Researcher: The target is the mannitol-specific phosphotransferase enzyme IIA component from Bacillales, possibly a single domain of it.

Target sequence: MKMLSKEKIILNGKAKDKYEAVRMAGKLLVDAGHVAPEYVDKMLEREEIVSTYMGGGLAIPHGTKEAKNLIFSTGLSVVRFPEGVDFGGDEPAFIVIGIAAAGGDHMEVLTNVAMIFTEESNLERIMNAATEEEIADILEGGM

Starting binder, our first baseline: QKKKKKRKFEILMRLAFLQVIDFILDPDGDDEDMEEFLKFLYKIISKILSSKLSPEEAKFFFKFIDAFKEILFILKKLQ

Predicted structure:
């Protein structure tokens, strides 16, 4: 039922570029048992084709559908970057959400996550959160 | 409100494009899956954009989707 837990959330990430940010988000999914380690490579490959930057301070790195055998269960990871990471958009990404979607969940999971960030107040709440649990609650409440 | 509308529009357009790219990258998809995906995407975007677009903005947006549909069809065939 819950796709997020505090071990899948980093409050104060720092990354030199988007590839490091993607690896951080991917590692959280690996460590939580959602994906095989090779899924991180697929996330990087996907980002290189066309960036997963959504605008509004959000990026949603994920693997291609060919990586579906590397996904054991649906899960999200969150890395908050207070200083931002350049994903090639007009604004930095401040929230990077790694996505692993098992079964036929892909379109729904990506849509649900993106819709939360259409409201700027949700980004502000996440950026002002004091704990991982607060971020998890905000995201789960929006989904 | 102008800033709020811009944010929502940008995110929804990038989401639509991202999902199109993800569909193109699926090696197992066939022409029927593509038609169903495009119908779903069109419905979802139309519902999301039922917020206050002017008639001219809506017309431009649907022309953009139609062009993307044609490009998607060609790229899928080349895969």
């Amino acid at each position: 039922m819950k796709m997020l837990s505090k071990e899948k959330i980093i409050l104060n990430g720092k990354a030199k570029d988007k590839y490091e940010a993607v690896r951080m988000a991917g590692k959280l999914l690996v460590d939580a048992g959602h994906v095989a380690p090779e899924y991180v490579d697929k996330m990087l490959e996907r980002e290189e084709i066309v960036s997963t930057y959504m605008g509004g301070g959000l990026a949603i790195p994920h693997g291609t559908k060919e990586a579906k055998n590397l996904i054991f269960s649906t899960g999200l990871s969150v890395v908050r970057f207070p200083e931002g990471v350049d994903f090639g958009g007009d604004e930095p990404a401040f929230i990077v959400i790694g996505i692993a979607a098992a079964g036929g969940d892909h379109m729904e999971v990506l849509t649900n996550v993106a819709m939360i960030f259409t409201e700027e107040s949700n980004l502000e709440r996440i950026m002002n959160a004091a704990t991982e649990e607060e971020i998890a609650d905000i995201l789960e409440g929006g989904m | 409100q102008k800033k709020k509308k811009k944010r929502k529009f940008e995110i929804l357009m990038r989401l639509a494009f991202l999902q199109v790219i993800d569909f193109i990258l699926d090696p197992d998809g066939d022409d029927e899956d593509m038609e169903e995906f495009l119908k779903f995407l069109y419905k979802i975007i139309s519902k999301i954009l039922s917020s206050k677009l002017s008639p001219e903005e809506a017309k431009f947006f649907f022309k953009f989707i139609d062009a993307f549909k044609e490009i998607l069809f060609i790229l899928k065939k080349l895969q």

Every structure and outcome we discuss is computed by a structural model, so treat the effects as likely but unverified. First design: R7F + F37Y. What do the old residues do?

Modeller: Both are on the binder's helices. R7, on helix 1, hydrogen-bonds to the backbone of the target's G56 and F117 and lies against G56 and E120. F37, on helix 2, rests on the target's M107. Together the changes are predicted to diminish binding, so the baseline stays. F7 still touches G56 and E120 but has no hydrogen bonds, and Y37 still meets M107. Losing arginine's polar contacts may contribute, though the pair can't be separated.

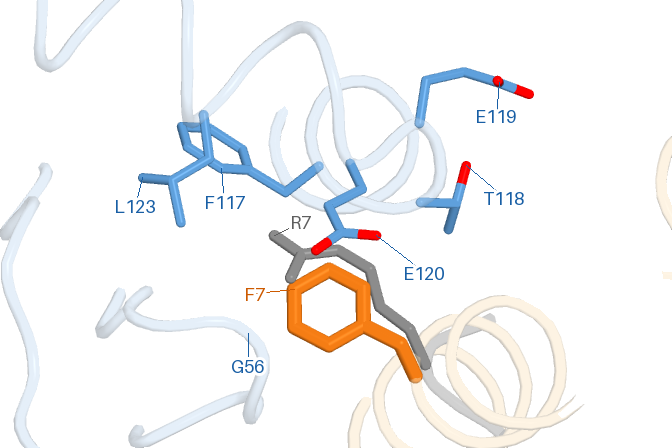
Close-up of R7F, with the old side chain in gray, the new one in orange and the target's G56, F117, T118, E119, E120 and L123 in blue. Dashes in these pictures mark polar contacts in a single prediction; a bond that most other predictions lack is treated as absent in the text.

Researcher: Next is I48L, on helix 2. Does I48 touch the target at all?

Modeller: Not steadily. Predicted binding is unchanged, and the baseline stays. L48 has no steady contact either. Elsewhere, the binder's I21 now touches the target's R46, while Q19 loses its hydrogen bond to T111. Swapping one aliphatic side chain for another of the same size, away from the target, probably matters little.

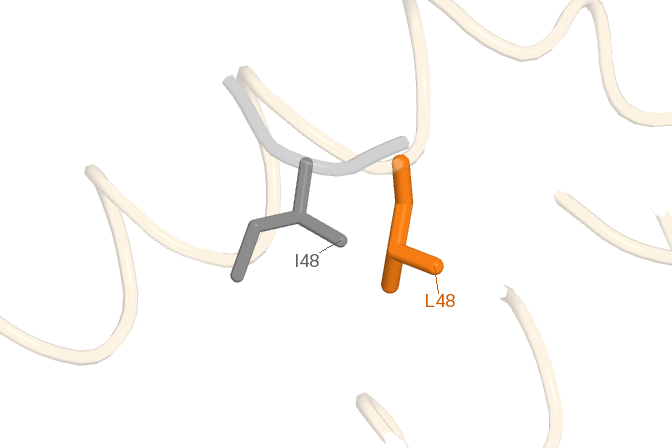
Close-up of I48L, with the old binder laid onto the new pose; no target residue is close enough to be drawn.

Researcher: What about D22G? D22 sits on helix 1, facing the target's R46, H62 and H106.

Modeller: It forms a salt bridge with R46, hydrogen-bonds to both histidines and lies against H62. D22G is predicted to destabilize the complex severely, and the baseline is kept. The model finds no placement it trusts, so there are no new contacts to read. Glycine has no side chain to replace aspartate's charge, which likely explains much of the loss.

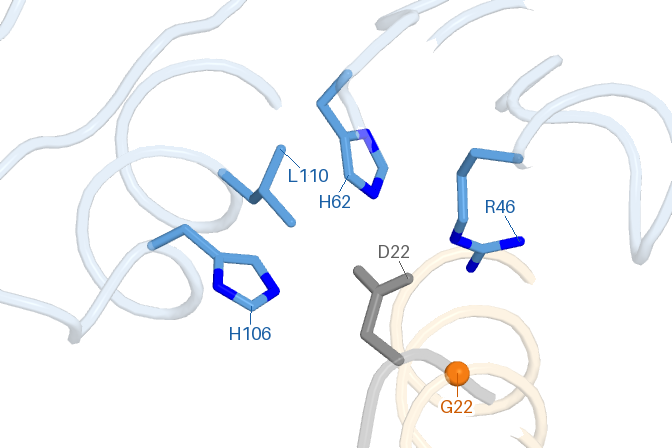
Close-up of D22G, with the target's R46, H62, H106 and L110.

Researcher: Then L15F + F37Y. L15 is on helix 1, and F37Y appears again.

Modeller: L15 nestles against the target's T111 and A114; F37 is on M107. This design comes out behind in the prediction, leaving the baseline in place. The pose is too uncertain to assign contacts to F15 or Y37. Phenylalanine is bulkier than leucine and may fit poorly here, but F37Y could share the blame.

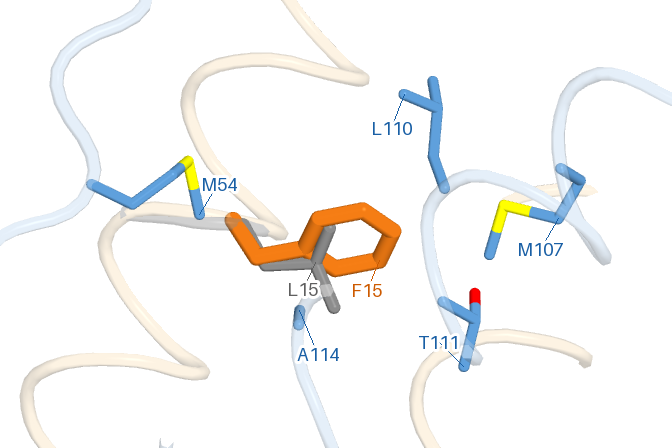
Close-up of L15F, with the target's M54, M107, L110, T111 and A114.

Researcher: Now I11F + D22T, both on helix 1. What is at stake?

Modeller: I11 touches the target's G55, A114, F117 and T118, and D22 holds R46, H62 and H106 as before. Predicted binding is greatly reduced, and the baseline stands. Neither new residue has a reliable position. Threonine is polar but uncharged, so it can't restore the salt bridge with R46; that is a likely factor, while the effect of I11F remains unknown.

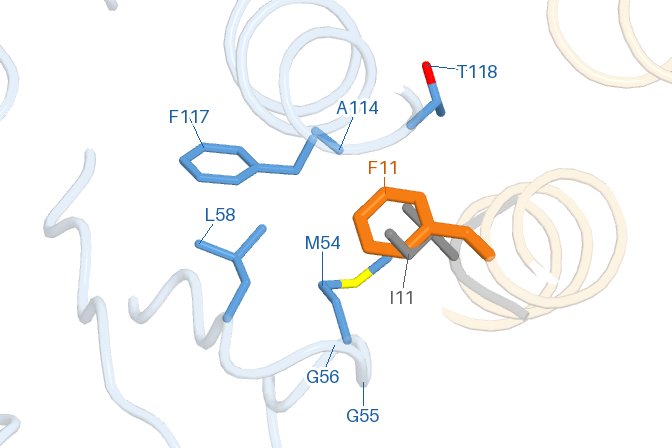
Close-up of I11F, with the target's M54, G55, G56, L58, A114, F117 and T118.

Researcher: L15Q + I21W puts a polar side chain at 15 and a large aromatic one at 21.

Modeller: The old L15 meets T111 and A114, and I21, also on helix 1, meets V50. The pair is predicted to diminish binding, so neither change is kept. Yet contacts grow: Q15 reaches M54, L110, T111 and A114, with a hydrogen bond to L110's backbone, and W21 touches I49 and V50. Elsewhere, L18's backbone hydrogen-bonds to R46, R14 loses its hydrogen bond to Y53's backbone, and the binder's E10 comes close to the target's D90. Those two like charges may cost something, but the cause is not isolated.

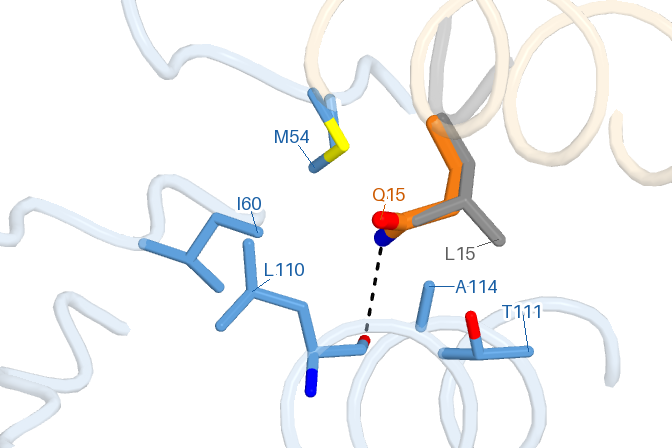
Close-up of L15Q, with the target's M54, I60, L110, T111 and A114.

Researcher: And L15I alone, at the spot against T111 and A114?

Modeller: The prediction sees no real difference, and L15 remains in the baseline. I15 keeps T111 and A114 and adds M54 and L110. Isoleucine is as greasy as leucine and similar in size, which probably explains why it is tolerated.

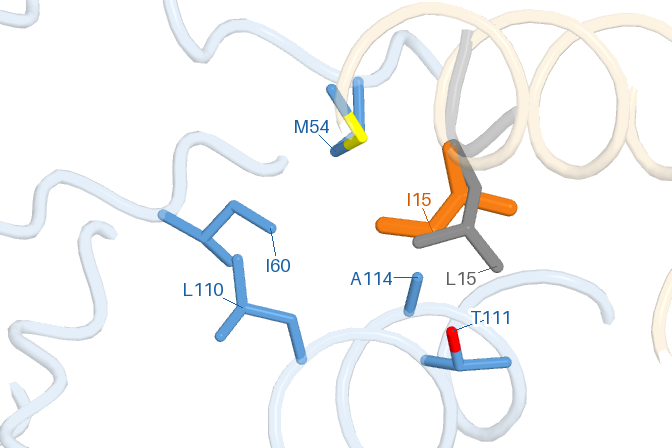
Close-up of L15I, with the target's M54, I60, L110, T111 and A114.

Researcher: F17L + P27N pairs a helix 1 change with one in the loop. What do F17 and P27 touch?

Modeller: F17 lies on the target's V50; P27 has no steady contact. Predicted binding holds level, and the baseline is unchanged. L17 only grazes V50, and N27 still touches nothing steadily. Around them, D26 gains a hydrogen bond to K65's backbone, while R14's bond to Y53's backbone and D28's salt bridge with K68 disappear. These gains and losses may roughly cancel.

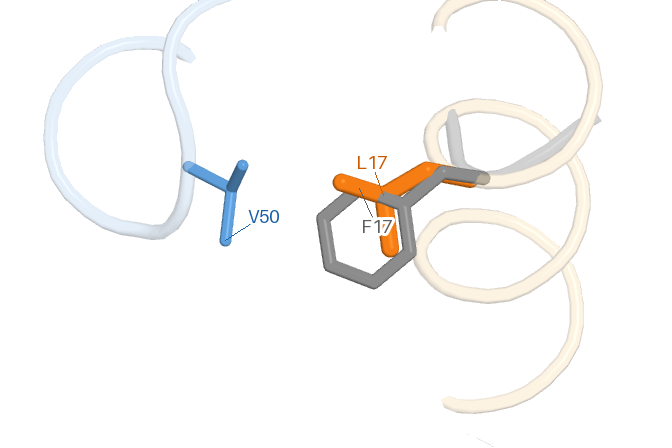
Close-up of F17L, with the target's V50.

Researcher: R7W returns to position 7, this time alone. Recall that R7 hydrogen-bonds to the backbone of G56 and F117.

Modeller: It also lies against G56 and E120. Here the complex is predicted to be about as stable as before, so R7 stays. W7 touches G56, T118, E120 and L123 and keeps a hydrogen bond to F117's backbone. Tryptophan's broad surface and its ability to hydrogen-bond, which phenylalanine's side chain lacks, may make up for the lost charge.

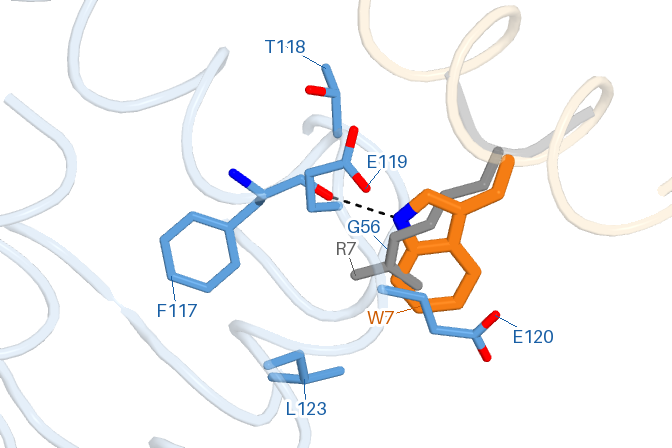
Close-up of R7W, with the target's G56, F117, T118, E119, E120 and L123.

Researcher: Next, L18Y + D28I: one change on helix 1, one in the loop.

Modeller: L18 is surrounded by the target's T52, M54, I60, H62 and L110, and D28 forms a salt bridge with K68. Together these changes are predicted to destabilize the complex by a wide margin, so the baseline remains. No dependable pose emerges. Isoleucine can't form D28's salt bridge, and tyrosine is bulkier than leucine; either could hurt, and this design doesn't say which does.

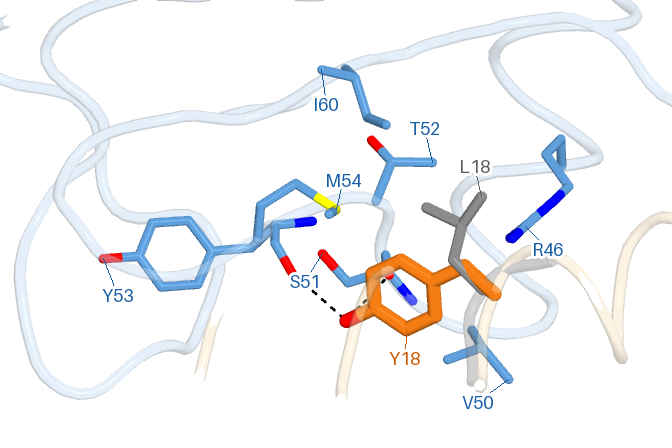
Close-up of L18Y, with the target's R46, V50, S51, T52, Y53, M54 and I60.

Researcher: R14W, also on helix 1: what does the arginine hold?

Modeller: R14 hydrogen-bonds to the backbone of Y53 and lies along Y53 and M54. The tryptophan version comes out behind in the prediction, and R14 is retained. W14 touches only M54. Q19 also loses its hydrogen bond to T111, and the binder's E10 again approaches the target's D90. Losing arginine's reach to Y53 is a plausible reason.

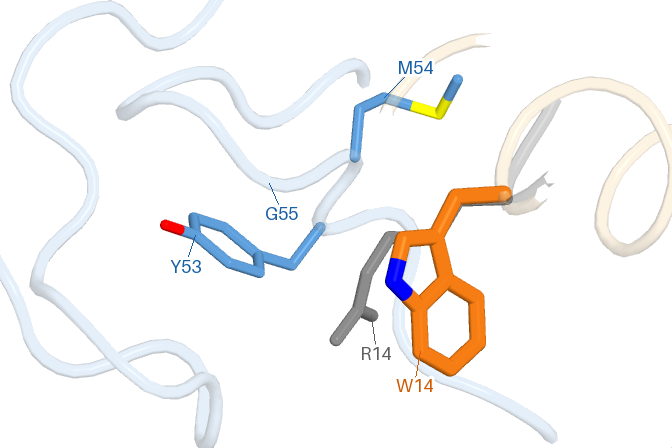
Close-up of R14W, with the target's Y53, M54 and G55.

Researcher: Then the neighbours L18N + Q19L, which swap a greasy and a polar residue.

Modeller: L18 has its ring of T52, M54, I60, H62 and L110. Q19 hydrogen-bonds to M107's backbone and to T111, and rests on M107. This pair is predicted to boost binding strongly and becomes the new baseline. N18 hydrogen-bonds to R46 and to S51's backbone while touching M54; L19 lies on M107 and L110. R14 loses its bond to Y53's backbone. Polar asparagine near R46 and greasy leucine near M107 seem well matched, but the two are untested apart.

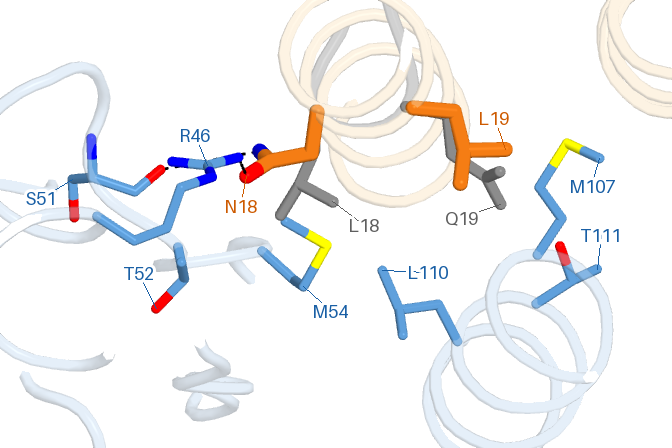
Close-up of L18N + Q19L, with the target's R46, S51, T52, M54, M107, L110 and T111.

Researcher: On that baseline, K3R, near the start of helix 1. Does K3 do much?

Modeller: It now only brushes the target's E91. Predicted binding is unchanged, and K3 stays. R3 does form a salt bridge with E120. Both residues carry a positive charge near acidic ones, so the swap may alter little overall.

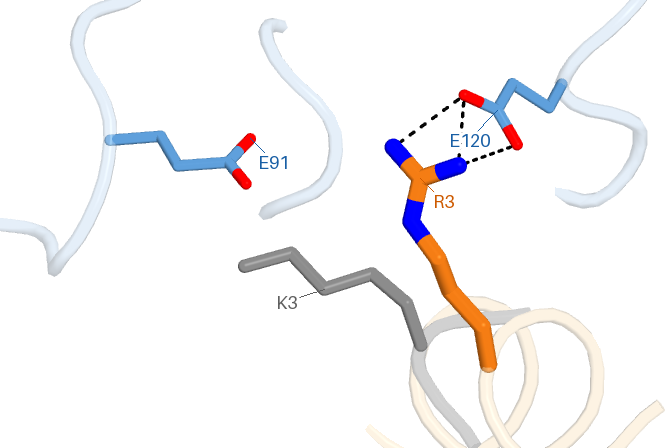
Close-up of K3R, with the target's E91 and E120.

Researcher: F40R puts a charge on helix 2, where F40 touches M107, E108 and T111.

Modeller: That too leaves the prediction level, and F40 is kept. R40 stays against M107 and E108 and adds a salt bridge with E108, but loses T111. The new charge pairing probably offsets the lost aromatic surface.

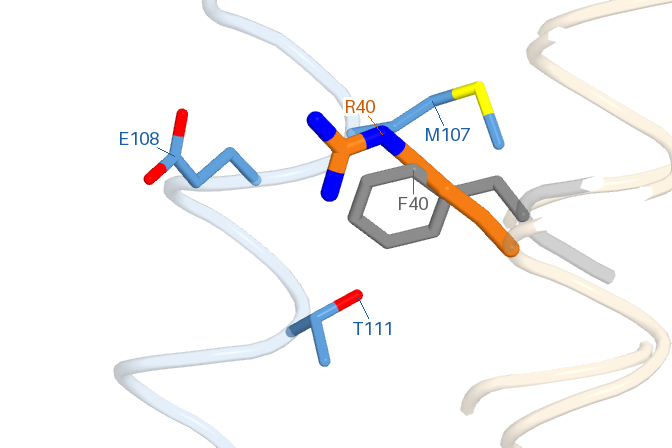
Close-up of F40R, with the target's M107, E108 and T111.

Researcher: R14P + D22N changes two helix 1 residues. What do they do in the current baseline?

Modeller: R14 lies on Y53 and M54. D22 has its salt bridge with R46, hydrogen bonds to H62 and H106, and contact with both histidines. Predicted binding is sharply reduced, so the baseline holds. The new side chains can't be placed with confidence. Asparagine lacks aspartate's charge, and proline tends to disrupt helices; both may contribute.

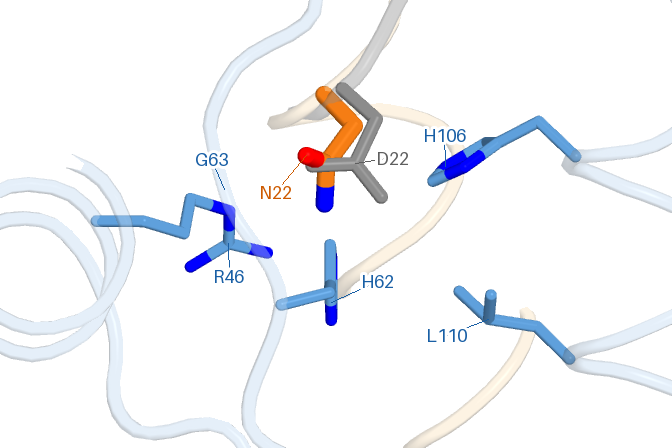
Close-up of D22N, laid onto the earlier design's pose, with the target's R46, H62, G63, H106 and L110.

Researcher: D26Y + I44T: loop and helix 2 together.

Modeller: D26 touches the target's K65, and I44 just reaches T111. The design falls far behind in the prediction, and the baseline stays. Y26 nevertheless touches more: I49, T64, K65 and E66. T44 has no steady contact. The contacts don't explain so large a drop, though losing a negative charge beside K65 may play a part.

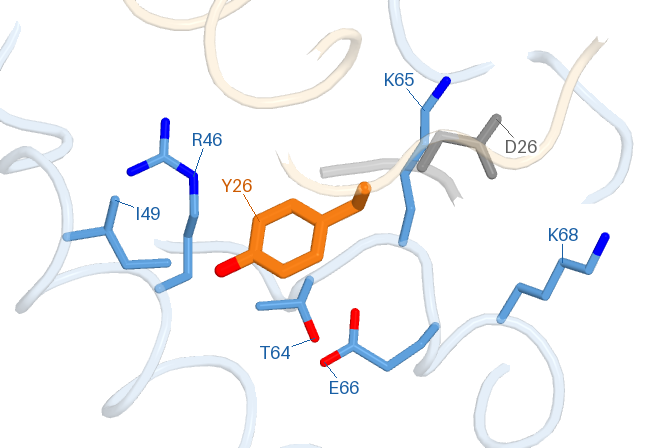
Close-up of D26Y, with the target's R46, I49, T64, K65, E66 and K68.

Researcher: And E36Q, on helix 2, where the glutamate only skims M107?

Modeller: This single change comes out ahead in the prediction and joins the baseline. Q36 lightly meets G104 as well as M107. Elsewhere, I11 gains M54 and L12 gains M115. Glutamine removes a negative charge while staying polar and similar in size, but such small contact shifts don't clearly explain the gain.

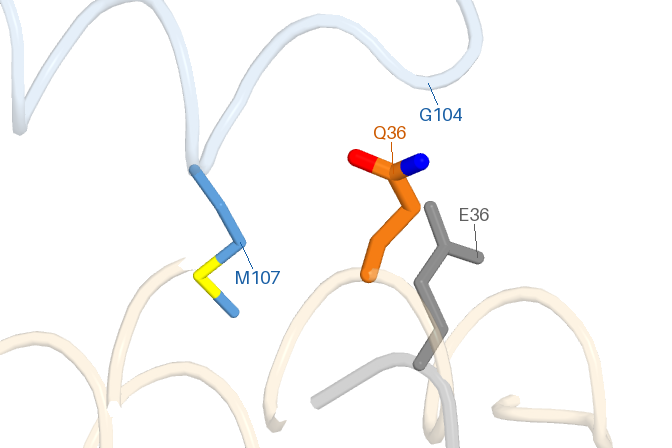
Close-up of E36Q, with the target's G104 and M107.

Researcher: So which design ends up best?

Modeller: The one carrying L18N, Q19L and E36Q, predicted to bind far better than the start.

Final binder: QKKKKKRKFEILMRLAFNLVIDFILDPDGDDEDMEQFLKFLYKIISKILSSKLSPEEAKFFFKFIDAFKEILFILKKLQ

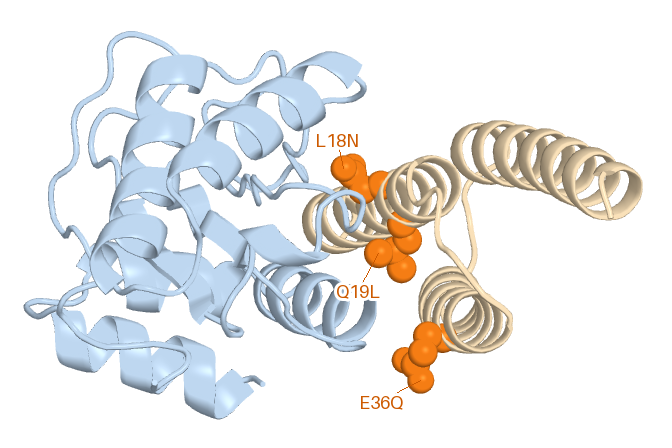
The whole final complex, with the target in pale blue, the binder in pale orange, and the changed side chains N18, L19 and Q36 as orange spheres.

Researcher: What, then, does this target want from a binder?

Modeller: The predictions favor a helix 1 that mixes charge, polarity and grease. Keep aspartate at 22, facing R46, H62 and H106: glycine alone fares far worse, and the threonine and asparagine designs, each with a second change, do too. At 18 and 19, asparagine and leucine are favored as a pair.

At 15, keep a mid-sized aliphatic residue: leucine and isoleucine are equivalent, while the phenylalanine and glutamine designs fall behind, each with a partner change. Arginine suits 14, beside Y53 and M54; tryptophan is worse there. At 7, arginine or tryptophan serves, while phenylalanine is doubtful. I11 offers greasy contact with M54, A114 and F117, but its own importance is untested.

On helix 2, glutamine is favored at 36, and 40 accepts phenylalanine or arginine. F37Y appears only in weaker pairs, so its effect is open. In the loop, be wary of replacing the acidic D26 and D28 near the target's lysines, though neither was changed alone. Above all, avoid judging a change by added contacts: Q15 with W21, and Y26 with T44, gain touches yet lose predicted binding.